The target is an alpha/beta fold hydrolase from Lactobacillus, or possibly one domain of it. The binding site spans a strand and the helices and loops around it.

Target sequence: MLFETSDNIKINYKLTGKGKTIVLVNGFGAYQEIWSAQVSFLNNLGYQVLTYDHRNMGKSQRTEKGHNIVRLTQDLEELISFLKIKQATFMGHSMGASIIFCLIKKMANCS

Starting 65-residue minibinder: MLEEFEFEYDPVDPEAEELRRLLLELIKESPSVGLHVVYDQETDIVLVAVRRDGKIYVGRFRVER

Here is the predicted structure of the unmutated complex.
């Protein structure tokens, strides 16, 4: 599936399963298929799982634009808004952890 | 195989146990060093895991506001 960001970059994503949503956030140079075992495990536990490829990685559009944590976090925010996901559990590693911390910081600044 | 040290600044939180279990499953498939994070929007619980010297160290936090 493809989603287009506010700066016109196409992001490849997959949404599988039912229940509370878990978002798996990739590290640098990774692609969403690296999560295949975790997705199956989480789906079997009754979770809906969202995976996606960051801009310029995997099956997402190649671009010179927005290769920074702030834009990558905004891509995630836009994707979950597009999918109408109100609440999620975010899980990430390395760069994915940095994106999650950026997301947390943005939420704190809005209060 | 796995030793856990929790860096807790809040009282023990039973809601965090399910998230901790999920985090450990995530780490099982990742051989790399580095930071693993779980953030749950419903509870504002944050779990942070670091793999070092064959051990996993887990910290638990809650986002304030």
């Amino acid at each position: 599936m493809l989603f287009e960001t506010s700066d016109n970059i196409k992001i490849n994503y997959k949404l599988t399963g039912k229940g509370k949503t878990i978002v798996l956030v990739n590290g640098f140079g990774a692609y969403q298929e690296i999560w295949s075992a975790q997705v199956s495990f989480l789906n079997n536990l009754g979770y809906q799982v969202l995976t996606y490829d960051h801009r310029n990685m995997g099956k997402s559009q190649r671009t010179e634009k927005g290769h920074n944590i702030v834009r990558l976090t905004q891509d995630l925010e836009e994707l979950i808004s597009f999918l109408k996901i109100k609440q999620a559990t975010f899980m990430g590693h390395s760069m994915g952890a940095s994106i999650i911390f950026c997301l947390i910081k943005k939420m704190a600044n809005c209060s | 195989m796995l030793e856990e040290f929790e860096f807790e600044y809040d009282p023990v939180d039973p809601e965090a146990e399910e998230l901790r279990r999920l985090l450990l499953e995530l780490i099982k498939e990742s051989p790399s060093v580095g930071l693993h994070v779980v953030y749950d929007q419903e509870t504002d619980i944050v779990l942070v895991a670091v793999r070092r010297d064959g051990k996993i160290y887990v910290g638990r936090f809650r986002v304030e506001r």

The binder's first strand pairs through its backbone with target Phe90, Gly92 and Ser94, while its first helix lies against target Trp35, Gln38, Phe41 and Tyr47. All structures and effects on binding here are computational predictions, not measurements. Each variant is made from, and compared with, the best design so far, called the working design.

For D40N/E42L/V63I, the predicted result is a loss of binding relative to the starting design. Binder Leu42 cannot form the salt bridge that Glu42 made with target Lys20, which may contribute. Binder Asn40 keeps the hydrogen bond to target Thr89, and Ile63 still meets target Ile104.

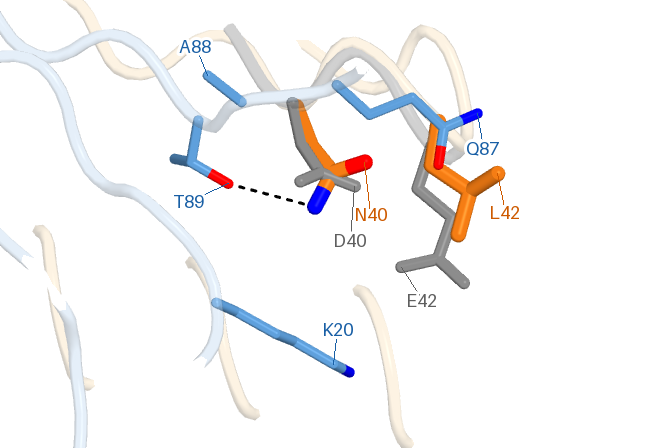
D40N and E42L near target Lys20, Gln87 and Thr89, with old side chains in gray, new ones in orange and target residues in blue. The close-ups each come from a single predicted structure, whose polar contacts are dashed; the text counts only contacts that most of the models share.

The E25Q/E29R variant shows essentially unchanged predicted binding and is not kept. On the binder's helix, Gln25 still rests on target Phe41 and Arg29 on target Gln38, so these contacts do not appear to need negative charge.

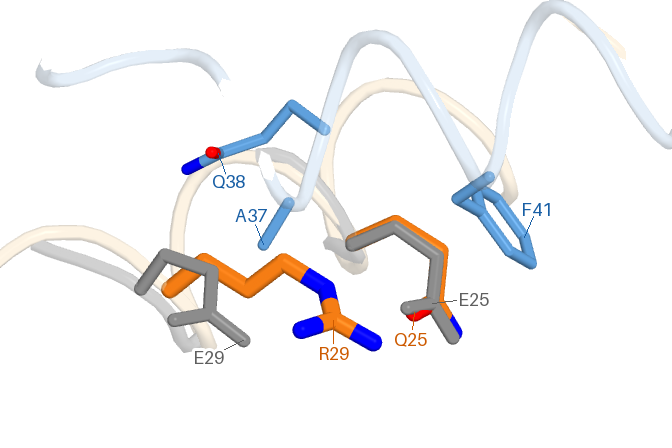
E25Q and E29R beside target Gln38 and Phe41.

The predicted affinity of S30F/Y39F rises, and it becomes the working design. Binder Ser30 only grazed target His93, whereas Phe30 reaches from its loop to target Ile34, Trp35, Gln38 and His93. In the strand, binder Phe39 adds target Ile100 to its contacts with Phe90, Ile104 and Met107. Both mutations plausibly bury more nonpolar surface.

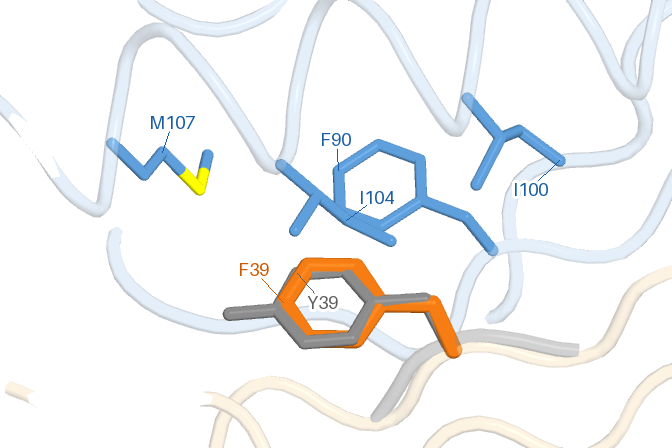
Y39F among target Phe90, Ile100, Ile104 and Met107.

With F30N/F39Y, modelled affinity is diminished. The small, polar binder Asn30 retains only target His93, and Tyr39 gives up target Ile100. This largely undoes the packing just gained, without separating the two positions.

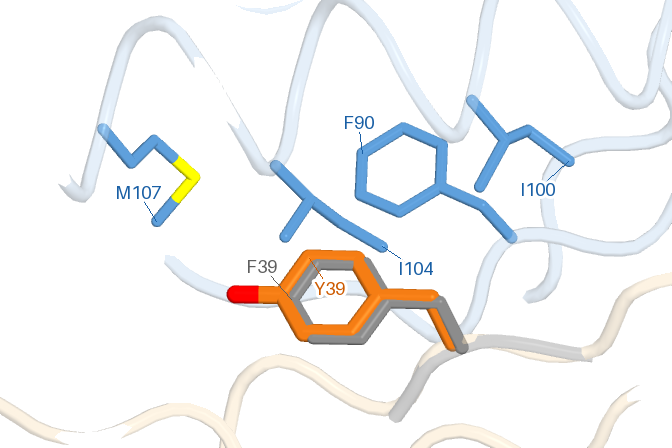
F39Y with target Phe90, Ile100, Ile104 and Met107.

E25V/H36W/Q41M is computed to bind more tightly, and all three mutations are carried forward. Binder Val25 stays on target Phe41, and Trp36 on target His93. Binder Met41 loses a side-chain hydrogen bond to target Ala88 but keeps the backbone pairing and the packing against target Phe90 and Met107. More hydrophobic side chains may suit these largely nonpolar partners, although no single mutation can be credited.

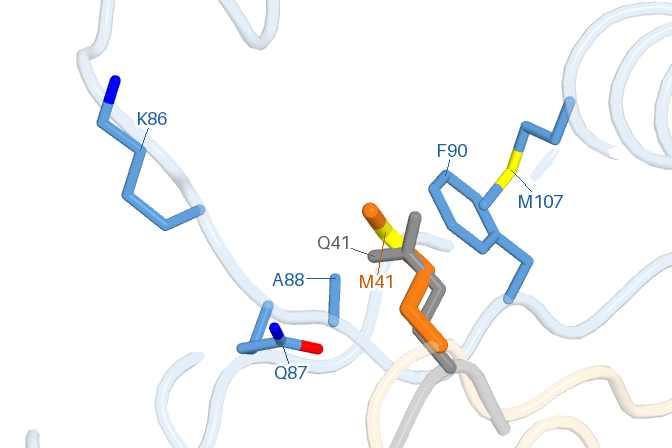
Q41M near target Gln87, Ala88, Phe90 and Met107.

For E18I/L22Q/E42K, the prediction is a large loss. Binder Ile18 forfeits the salt bridge to target Lys20 and the hydrogen bond to target Tyr47. Binder Gln22 gains a hydrogen bond to Tyr47 but leaves target Ile22, placing a polar group in a hydrophobic patch. Binder Lys42 keeps its backbone bond to target Gln87, though its charge may be unwelcome near Lys20.

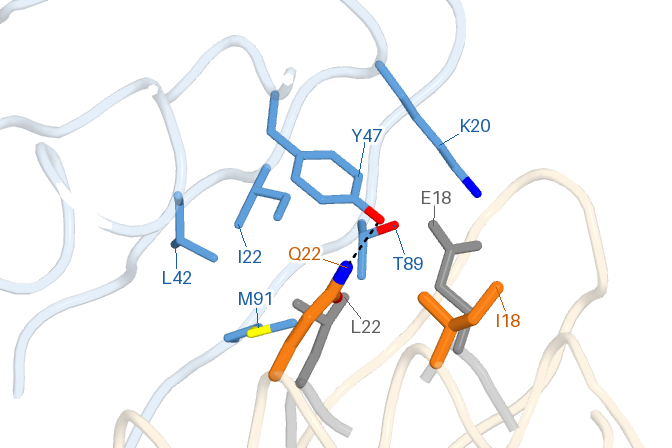
E18I and L22Q near target Lys20, Ile22, Tyr47 and Met91.

The V63F/E64I variant shows much poorer predicted binding. Near the binder's C-terminus, Phe63 adds target Ala108 to its contact with Ile104, while Ile64 has no stable partner. Farther away, binder Leu22 and Leu26 lose some of their packing, suggesting that the bulkier end disturbs how the binder sits.

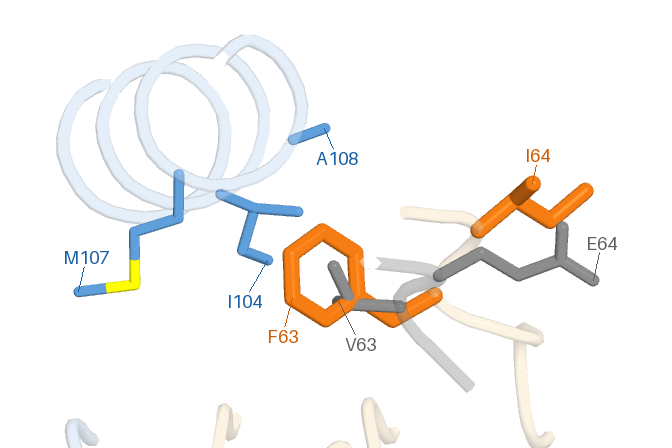
V63F and E64I beside target Ile104, Met107 and Ala108.

The predicted affinity of L26H/E42A stays about level, and the working design is unchanged. Binder His26 keeps the leucine's contacts with target Trp35, Met91 and Gly92 and adds a hydrogen bond to target His93, perhaps offsetting the cost of its polarity. Binder Ala42 preserves the bond to target Gln87, which needs only backbone.

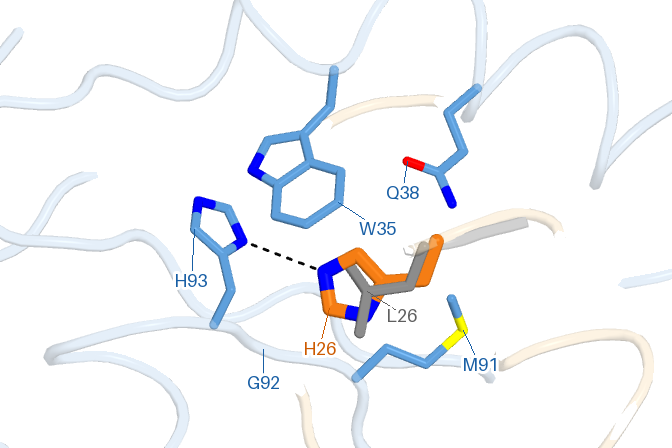
L26H among target Trp35, Met91, Gly92 and His93.

With F30W/D40T/V63W, modelled affinity is sharply diminished. Binder Trp30 keeps target Ile34 and Trp35 but loses His93. Binder Thr40 still bonds to target Thr89 but lacks the salt bridge that Asp40 makes to target Lys20 in the working design. Binder Trp63 spreads onto target Lys105 and Ala108, so extra contact here again accompanies a poorer result.

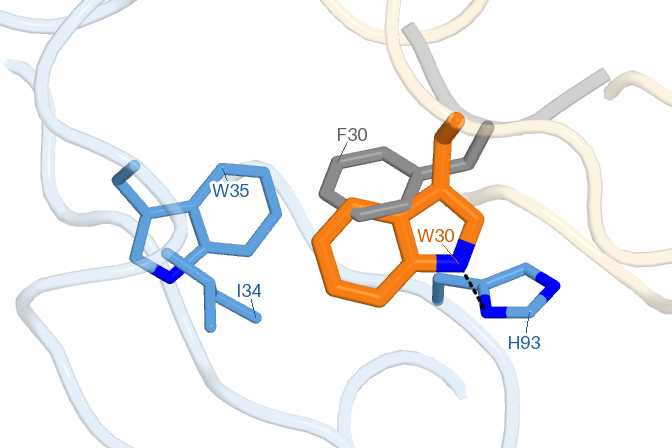
F30W beside target Ile34, Trp35 and His93.

L19I/F39Y is computed to bind far more weakly. Binder Tyr39 again loses target Ile100, possibly because its hydroxyl fits poorly among nonpolar side chains. Binder Ile19, like the leucine before it, only brushes the target, although a beta-branched residue may unsettle the helix. The contacts alone do not explain the size of the drop.

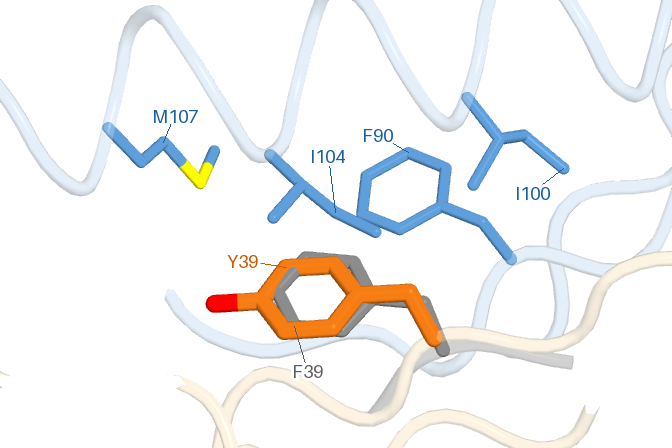
F39Y facing target Phe90, Ile100, Ile104 and Met107.

For L22Y/E64N, the predicted result is a large loss. Binder Tyr22 reaches target Leu45 and forms a hydrogen bond with target Tyr47 but, like Gln22, leaves target Ile22. Binder position 64 remains peripheral. A new hydrogen bond seems a poor exchange for the leucine's nonpolar fit.

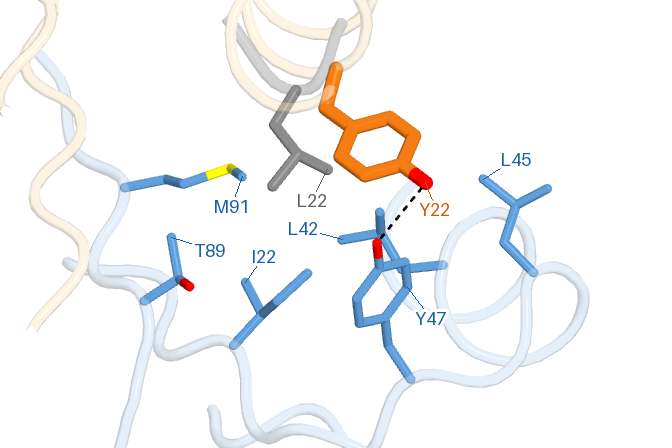
L22Y among target Ile22, Leu45, Tyr47 and Met91.

The L26F/F30V variant shows poorer predicted binding. Binder Phe26 gains target Leu24, Gln38 and Leu42 but loses Gly92, while Val30 touches only target Trp35. A larger side chain on the helix apparently does not make up for a smaller one in the loop.

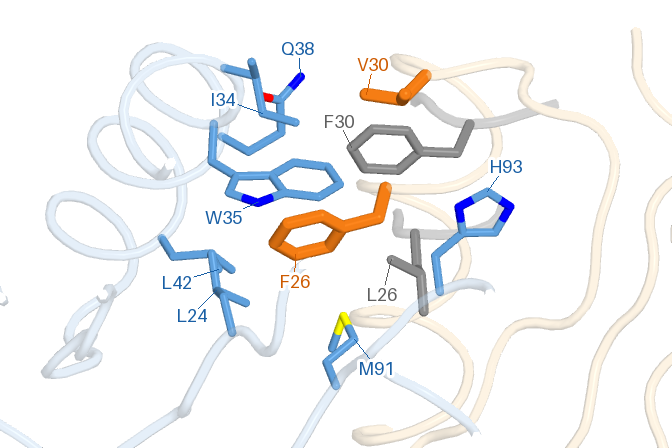
L26F and F30V near target Leu24, Ile34, Trp35, Leu42 and His93.

The predicted affinity of L26I/F39Y/E64A sinks below that of the working design. Binder Ile26 trades target Gly92 for Gln38, and neighbouring Phe30 slips off target Trp35. Binder Ala64 makes no lasting contact. Binder Tyr39 once more misses target Ile100, the change shared by every variant that restores this tyrosine.

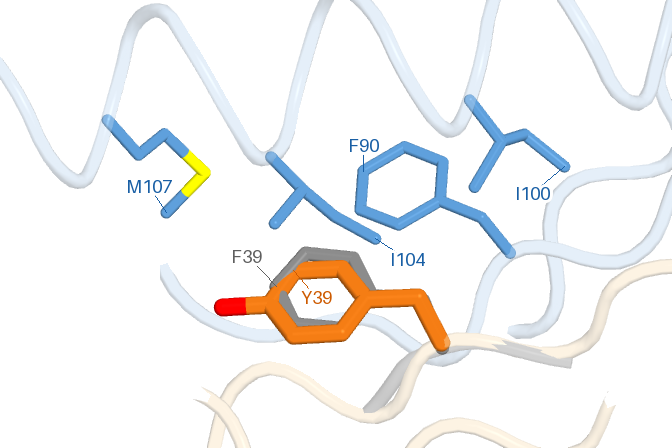
F39Y shown against target Phe90, Ile100, Ile104 and Met107.

With W36H/F39L, modelled affinity is reduced. Binder His36 still meets target His93, and Leu39 keeps the phenylalanine's partners, including target Ile100, while adding Leu103. These contacts do not account for the loss, though the smaller side chains may fill the space less completely.

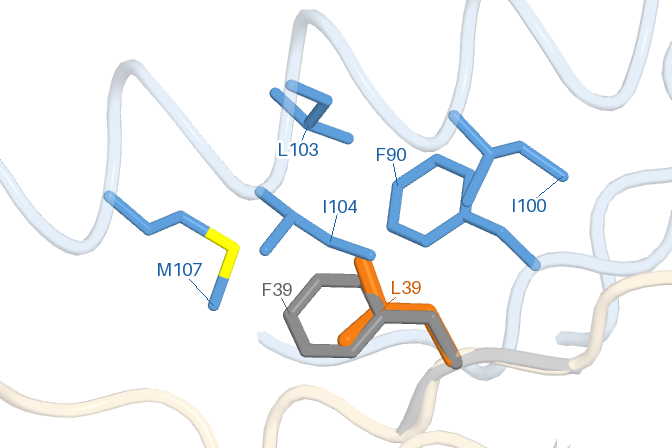
F39L among target Phe90, Ile100, Leu103, Ile104 and Met107.

V25A/E29N/F30Q is computed to bind more weakly. Binder Ala25 remains on target Phe41, but Asn29 loses the hydrogen bond that Glu29 makes to target Gln38 in the working design. Binder Gln30 merely skims target Ile34 and Gln38, and the lost aromatic packing is a likely contributor.

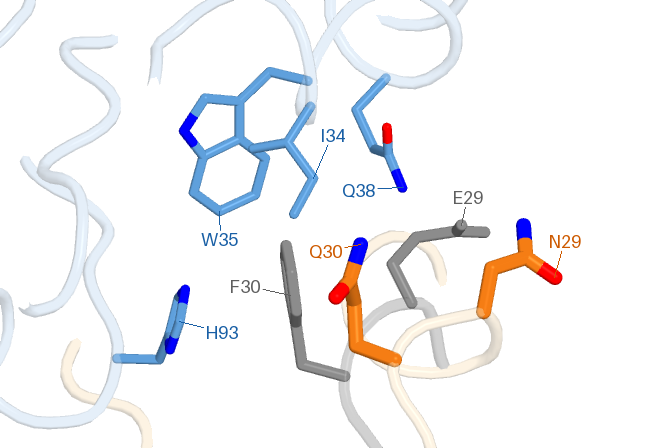
E29N and F30Q near target Ile34, Trp35, Gln38 and His93.

For E29A/V33S, the predicted result is a gain, and both mutations are adopted. In the binder's loop, Ser33 stays against target His93, as valine did, and adds a hydrogen bond to it. Binder Ala29, a good helix former, still touches target Gln38 without the glutamate's hydrogen bond, which therefore seems dispensable. Either mutation may drive the gain.

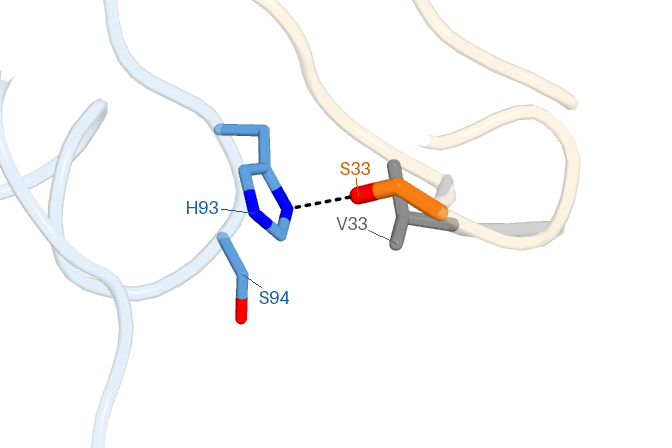
V33S beside target His93 and Ser94.

The best design overall carries E25V/E29A/S30F/V33S/H36W/Y39F/Q41M. It is predicted to bind far better than the starting design, with a confidently modelled interface.

Final sequence: MLEEFEFEYDPVDPEAEELRRLLLVLIKAFPSSGLWVVFDMETDIVLVAVRRDGKIYVGRFRVER

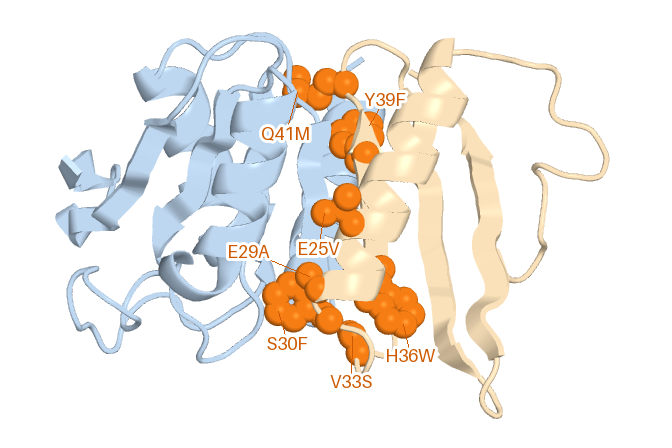
The final complex, with the target in pale blue, the binder in pale orange and side chains that differ from the start as orange spheres.

For this target, the predictions favor a binder strand that pairs with the target backbone through binder residues 35, 37, 39 and 41, flanked by well-fitted nonpolar side chains. Binder Leu35 and Val37 cover target Ala97 and Phe101, Phe39 sits among target Phe90, Ile100, Ile104 and Met107, and Met41 extends that packing. Binder Phe30 covers target Ile34 and Trp35 and joins Trp36 and the hydrogen-bonding Ser33 around target His93. On the binder's helix, the favored residues are Leu22 against target Ile22 and Met91, Val25 against target Phe41, and leucine at 26, where histidine also seems tolerated. Binder Glu18 and Asp40 supply acidic groups near target Lys20, while a long side chain seems unnecessary at binder positions 29 and 42.

The predictions disfavor replacing binder Phe30 or Phe39, putting a polar group at binder position 22, enlarging binder Val63, and removing the acids at 18 and 40. Every variant combines several mutations, so these preferences are inferences, firmest where the same pattern recurs.